# Side-chain replacements in a minibinder against Gemella pseudouridine synthase

The surface that the binder covered on Gemella pseudouridine synthase ran from the N-terminal helices, across neighbouring loops, to a strand and the start of a helix near the C-terminus. It mixed charged and polar groups with exposed hydrophobic side chains. All structures and outcomes here were computed by a predictive model rather than measured, and real binding may differ.

Target sequence: MRFDKFISVTTGLSRAVAKKEIKKGILVNNEIIKSIDFKINENHDIVIFNGKRLLYQKYIYIMMNKPEDVISATEDRDSKTVVDLLNDNDKIYNPHPVGRLDKDTVGLMFLTNDGELTHKLISPKKDIKKKYYLEVDGFLKESAVEIAKKGIILEDGYRCKSAVLEVLSSKQEKSTAYISITEGKFHQIKRMMKSLGVNITYLKRISIGTLILDDNLKLGEYRYLTDKEIKNLKK

Starting minibinder, 73 residues: DEFEDSESYPQARQQLENMQQFLRQYGSSPEDRAALQDMYEAYRRRYYGGNAKTESGQRLDREFRRLLERAAQ

In silico complex, binder last:
Amino acid sequence: MRFDKFISVTTGLSRAVAKKEIKKGILVNNEIIKSIDFKINENHDIVIFNGKRLLYQKYIYIMMNKPEDVISATEDRDSKTVVDLLNDNDKIYNPHPVGRLDKDTVGLMFLTNDGELTHKLISPKKDIKKKYYLEVDGFLKESAVEIAKKGIILEDGYRCKSAVLEVLSSKQEKSTAYISITEGKFHQIKRMMKSLGVNITYLKRISIGTLILDDNLKLGEYRYLTDKEIKNLKK
Amino acid sequence: DEFEDSESYPQARQQLENMQQFLRQYGSSPEDRAALQDMYEAYRRRYYGGNAKTESGQRLDREFRRLLERAAQ
């Protein structure tokens, strides 16, 4: 890692300020280094700044309010990705999206470079609950709640696992609901609503297990998870 | 409180100290002011956003904002 990037990431200083501090001299393995492009081994080198050893965190954990028209990928030639929305200092951790949201789905996107936690959260064996808010272009009949509980049958004949549908409003031109599912097949919620005779017009993921989207995040904004949020996900 | 007792709190305090030290040396140019704003926004993403409802998170954020105000003088 370049020295200026390492200082910026570990201290919270801007990259410009980090460069200025390096030019004054910073201890690396008991030697004063002034070159901003000096190569730091973040796992092994001992860097002392202002009398304290700088600690590089191995993992990052990010909550994003994913906007529309962004794909759930690390990179793509033709489309903007969720990773493209991250600050450069956060990208150096090589985070990946945990699970996928469709391009036009918004809401809670979890990003990390923690492969063990990723595997846990996307494993079908763990039955991690995901909650969504949705809007549809027609009535959600009272029978829809029981049909979801028994398992909605998709157009290909697949019976979905039991889902919890909570209808908030049902009107001829628009209905609103929460839906909680434990699986994530291709376009599953859209296909479930289509089997109920309506089409999704808005879909937003609210939670993944214990992780709840922060209401203060505007579309495209993100923050790090708190220590409690990380601990709860790892339980 | 929960944030003050966490492993993240000493790191957040250290970022405030780094910003204070920078301000003593550089706080007058447009470039230095932009750097301070960048540091504050990074702090908010990393520490404040998730702890905004805690007393210690609010107190620490007030200390950061006070530094930005001093730099604006």

Each variant was made from the best design so far, called the baseline, and compared with it.

## F22Y + R45I

The first variant combined F22Y in helix 1 with R45I in helix 2, and it scored above the starting design. Phe22 had packed against target Val17, whereas Tyr22 only grazed target Val17, Glu21 and Asn50. Ile45 kept the arginine's backbone hydrogen bond with target Tyr224, while its packing shifted from target Asn87 and Tyr222 to Tyr222 and Tyr224. A branched hydrocarbon plausibly suited those aromatic residues, although this variant could not separate the replacements. Both were carried forward.

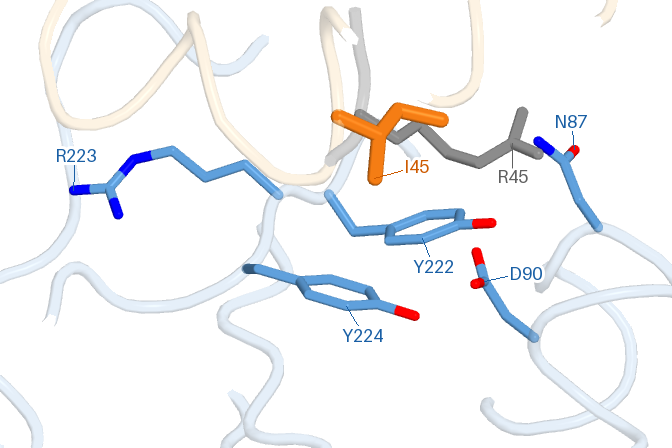
R45I, with the old side chain in gray, the new one in orange, and target Asn87, Asp90, Tyr222, Arg223 and Tyr224 in blue. Throughout, dashed lines are the polar contacts of just the one model drawn; the text counts only contacts that most of the models share.

## G50A

With G50A, in the loop after helix 2, predicted binding was much weaker. Gly50 had lightly touched target Arg223 and Thr226, and alanine settled against Arg223. Elsewhere, binder Ser6 lost its packing with target Asp227, and binder Glu7 came near that like charge. The loop may have needed a backbone shape that glycine adopts more easily, and Gly50 stayed.

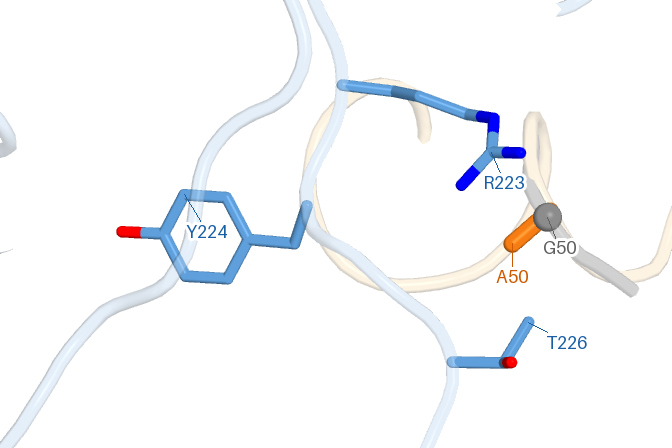
G50A beside target Arg223, Tyr224 and Thr226.

## N51Y

N51Y, in the same loop, was expected to give a stronger binder. Asn51 had hardly reached target Thr226, but tyrosine lay against it and hydrogen-bonded to the backbone of target Asp227. A broad ring tipped with a hydroxyl can do both jobs. These gains apparently outweighed the loss of the salt bridge from binder Glu2 to target Lys228 and of contacts from binder Ser6 and Ser8 to target Asp227. Tyr51 joined the baseline.

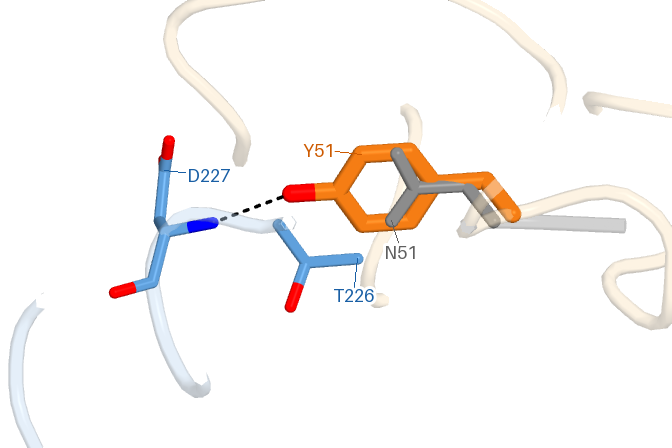
N51Y beside target Thr226 and Asp227.

## N18M + M39F

Pairing N18M in helix 1 with M39F in helix 2 scored far below the baseline. Asn18 had rested on target Phe49 and hydrogen-bonded to target Asn50, while Met39 had packed against target Leu13. The variant could not be placed reliably on the target, so its contacts offered no explanation and neither replacement could be singled out. Both were dropped.

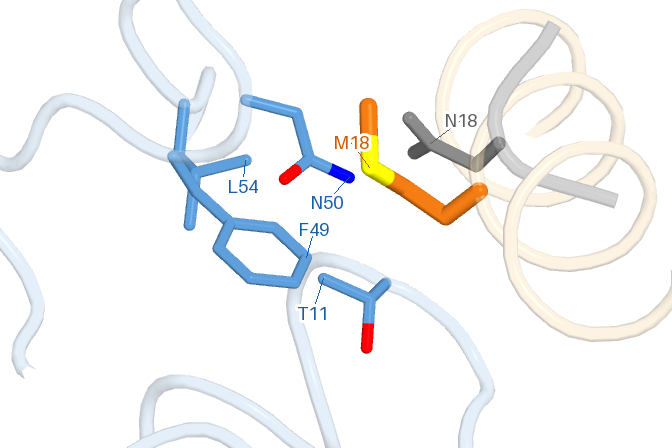
N18M among target Thr11, Phe49, Asn50 and Leu54.

## I45R

I45R restored the original helix 2 residue and made predicted binding much weaker. Arginine kept the backbone hydrogen bond with target Tyr224, contacted target Asn87 and added a hydrogen bond to target Tyr222, but it lacked isoleucine's packing against target Arg223 and Tyr224. Helix 1 contacts also shifted. This reversal isolated the value of Ile45, which stayed, and suggested that nonpolar packing along the strand mattered more than an extra hydrogen bond.

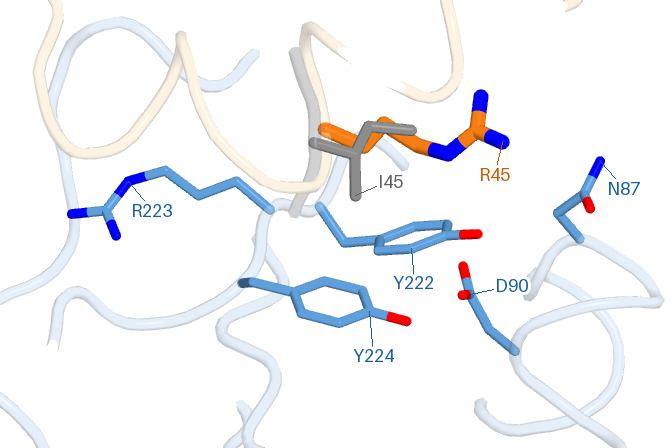
I45R with target Asn87, Asp90, Tyr222, Arg223 and Tyr224.

## D38G + Y51G

A variant carrying D38G in helix 2 and Y51G in the following loop was expected to be a far weaker binder, and was discarded. Asp38 had only brushed target Gly12, whereas Tyr51 had engaged target Thr226 and Asp227. No dependable binding arrangement emerged. Losing the ring or loosening the helix with glycine could each have contributed.

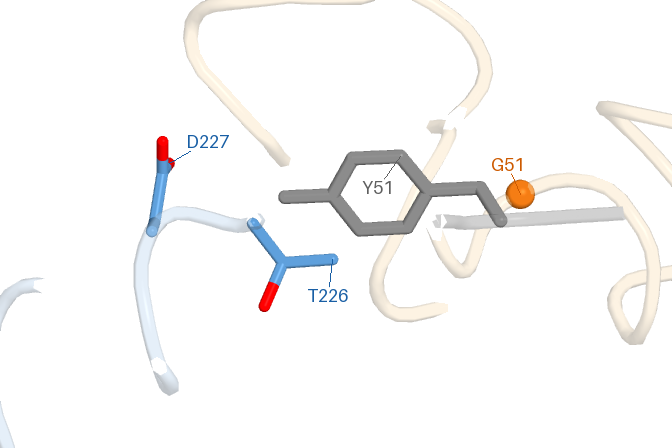
Y51G near target Thr226 and Asp227, with the variant overlaid on the baseline's pose.

## Y47E + G50H

Predicted binding was far weaker with Y47E in helix 2 and G50H in the loop, so neither was kept. Tyr47 had made slight contact with target Gln57, as had Gly50 with target Arg223 and Thr226. The variant's placement was too uncertain to interpret. The result fitted a preference for glycine at position 50, but the new glutamate might also have been responsible.

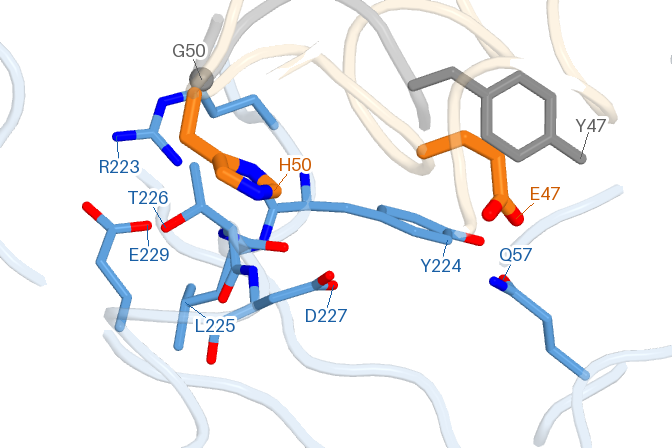
Y47E + G50H overlaid on the baseline's pose, near target Gln57, Arg223, Tyr224, Thr226 and Asp227.

## A42S

The helix 2 replacement A42S scored about level with the baseline. Serine, like alanine, just skimmed target Gly12, and its hydroxyl gained no hydrogen bond to the target. Packing was lost between binder Asn18 and target Phe49 and between binder Tyr26 and target Glu21, at no evident cost. Ala42 was retained.

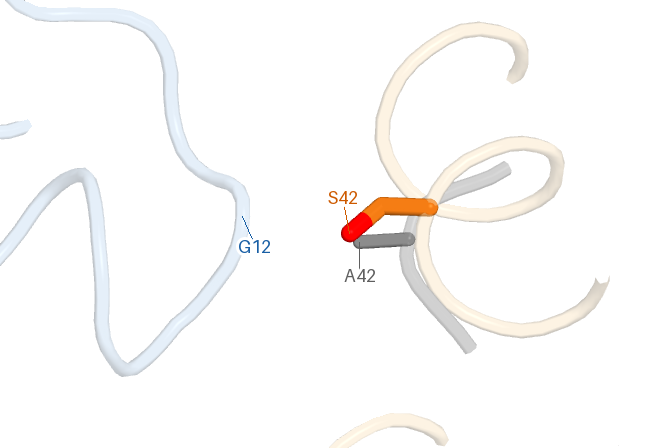
A42S beside target Gly12.

## A42L

At the same position, A42L scored below the baseline and was not kept. Leucine reached beyond target Gly12 to Asn87 and Asn89 but packed firmly against none of them. The contacts lost elsewhere matched those lost with serine, so a likelier cause was a bulky nonpolar group in polar surroundings.

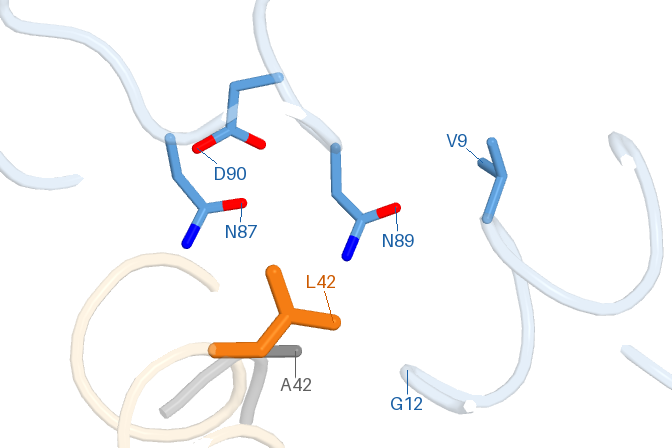
A42L with target Val9, Gly12, Asn87, Asn89 and Asp90.

## E17S + R46A

Together, E17S in helix 1 and R46A in helix 2 made predicted binding much weaker. Glu17 had formed a salt bridge with target Lys52. Arg46 had paired with target Asp90, hydrogen-bonded to the backbones of target Val9 and Asn89, and both packed against and hydrogen-bonded to target Tyr224. The variant had no trustworthy pose and was set aside. Its short side chains presumably could not sustain these interactions, though each replacement's share was unknown.

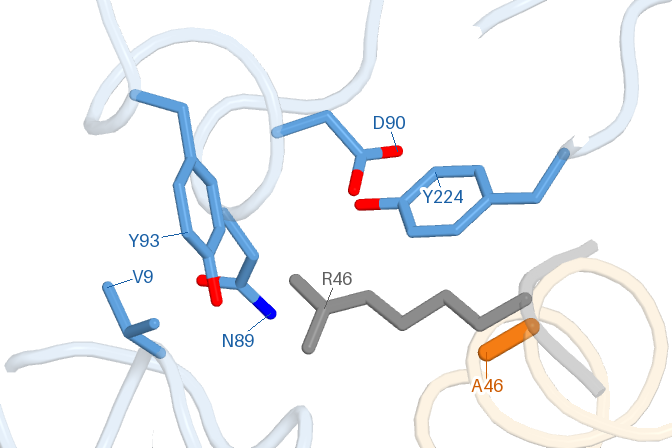
R46A overlaid on the baseline's pose, among target Val9, Asn89, Asp90, Tyr93 and Tyr224.

## M39N + E41L

M39N + E41L, both in helix 2, scored far below the baseline, which stayed unchanged. Asn39 still contacted target Leu13 and added a hydrogen bond to the backbone of target Ser14. Leu41 made no lasting contact, where Glu41 had grazed target Asn87. Binder Asn18, Gln21 and Tyr26 all lost packing, although binder Asp32 gained a salt bridge with target Lys20. Methionine may have been the better partner for the target's leucine, but the replacements were not tested separately.

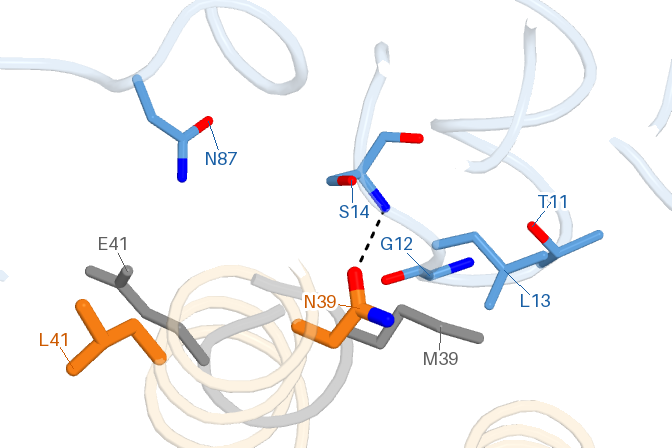
M39N + E41L near target Thr11, Gly12, Leu13, Ser14 and Asn87.

## S6T

With S6T, in the loop before helix 1, the design was expected to be a weaker binder, and Ser6 stayed. Both side chains made only marginal contact with target Asp227. Binder Ser8 gained a hydrogen bond to that aspartate, while binder Asn18 lost its packing with target Phe49. These changes did not clearly explain the result.

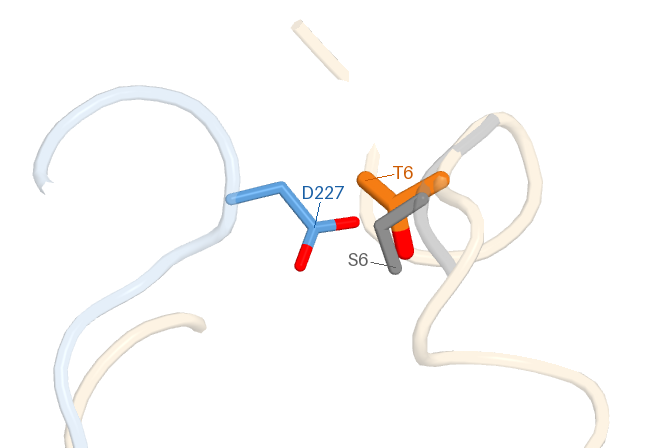
S6T beside target Asp227.

## E17F

E17F in helix 1 weakened predicted binding. Phenylalanine leaned on target Asn50, but glutamate's salt bridge with target Lys52 was gone. With no other contact changes, the charge pair appeared to be worth more than the new packing, and Glu17 was retained.

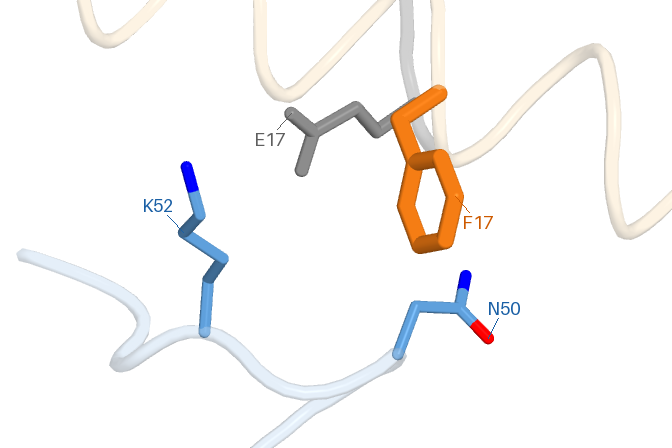
E17F beside target Asn50 and Lys52.

## N18L

Predicted binding was stronger with N18L in helix 1. Leucine exchanged asparagine's contacts with target Phe49 and Asn50 for packing against target Lys52 and Leu54. Binder Gln11 and Gln14 also gained packing, on target Gln57 and Leu55 respectively. A leucine and the hydrocarbon stem of a lysine plausibly offered a good seat for a nonpolar side chain. Methionine had been tried here only alongside M39F, so its own effect remained unknown. Leu18 entered the baseline.

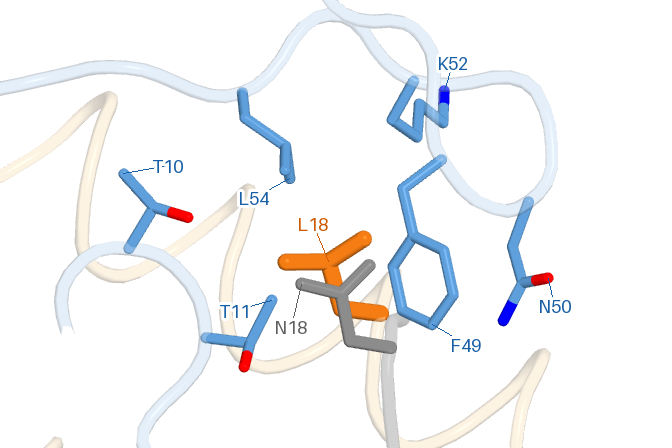
N18L among target Thr10, Thr11, Phe49, Asn50, Lys52 and Leu54.

## Y26H

Y26H, in the loop after helix 1, left predicted binding about the same. Histidine kept tyrosine's hydrogen bonds to target Glu21 and Lys24, and binder Tyr22 took over the packing against that glutamate. Either polar ring seemed adequate, and the baseline kept Tyr26.

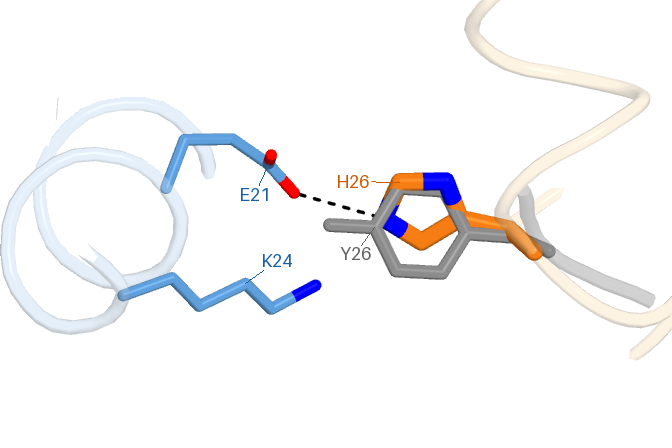
Y26H beside target Glu21 and Lys24.

## Q14M + Y26K

The variant with Q14M in helix 1 and Y26K in the following loop scored on a par with the baseline and was not adopted. Met14 kept the packing against target Leu55 but lost glutamine's hydrogen bond to the backbone of target Arg53. Lys26 traded tyrosine's contacts for a salt bridge with target Glu21, while sitting near the like charge of target Lys24. Gains and losses may have cancelled.

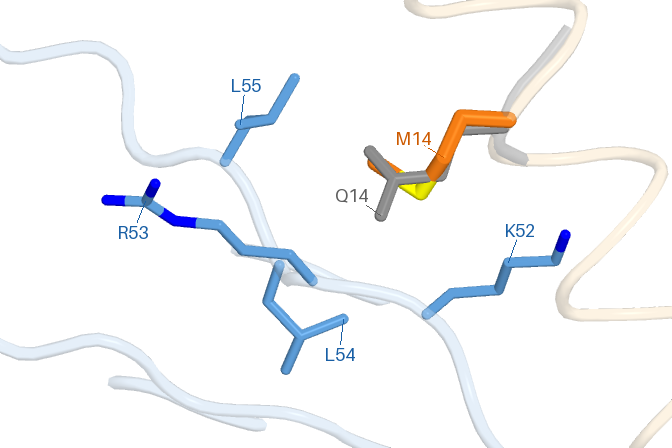
Q14M with target Lys52, Arg53, Leu54 and Leu55.

## The final design: N18L + F22Y + R45I + N51Y

The best design carried N18L + F22Y + R45I + N51Y. It scored far above the starting design, and its interface was predicted with confidence.

Final sequence: DEFEDSESYPQARQQLELMQQYLRQYGSSPEDRAALQDMYEAYRIRYYGGYAKTESGQRLDREFRRLLERAAQ

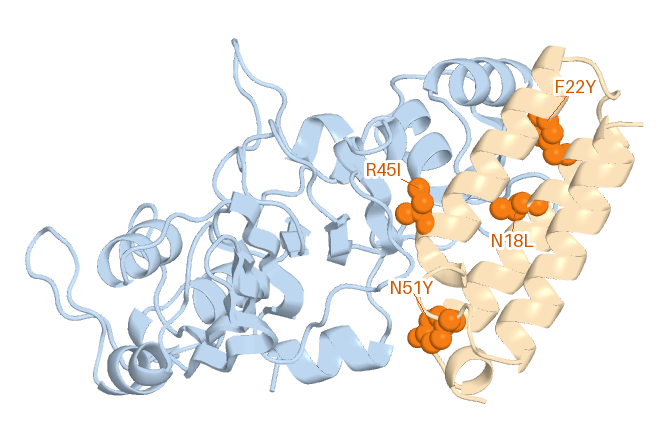
The whole final complex, with the target in pale blue, the binder in pale orange and the side chains that differ from the start as orange spheres.

## What this target wants from a binder

The predictions favored branched nonpolar side chains at binder position 45, on the target's Tyr222–Tyr224 strand, and at position 18, against target Lys52 and Leu54. They also favored tyrosine at 51, reaching target Thr226 and the Asp227 backbone, and glutamate at 17, opposite target Lys52.

Less directly, paired replacements supported keeping binder Arg46 in its network around target Asp90 and Tyr224, and binder Met39 on target Leu13. Position 26 accepted tyrosine or histidine as a hydrogen-bonding partner for target Glu21 and Lys24, while the contribution of binder Tyr22 was never isolated.

In the binder, the predictions argued against replacing Gly50, and against arginine at 45, leucine at 42, phenylalanine at 17 and threonine at 6.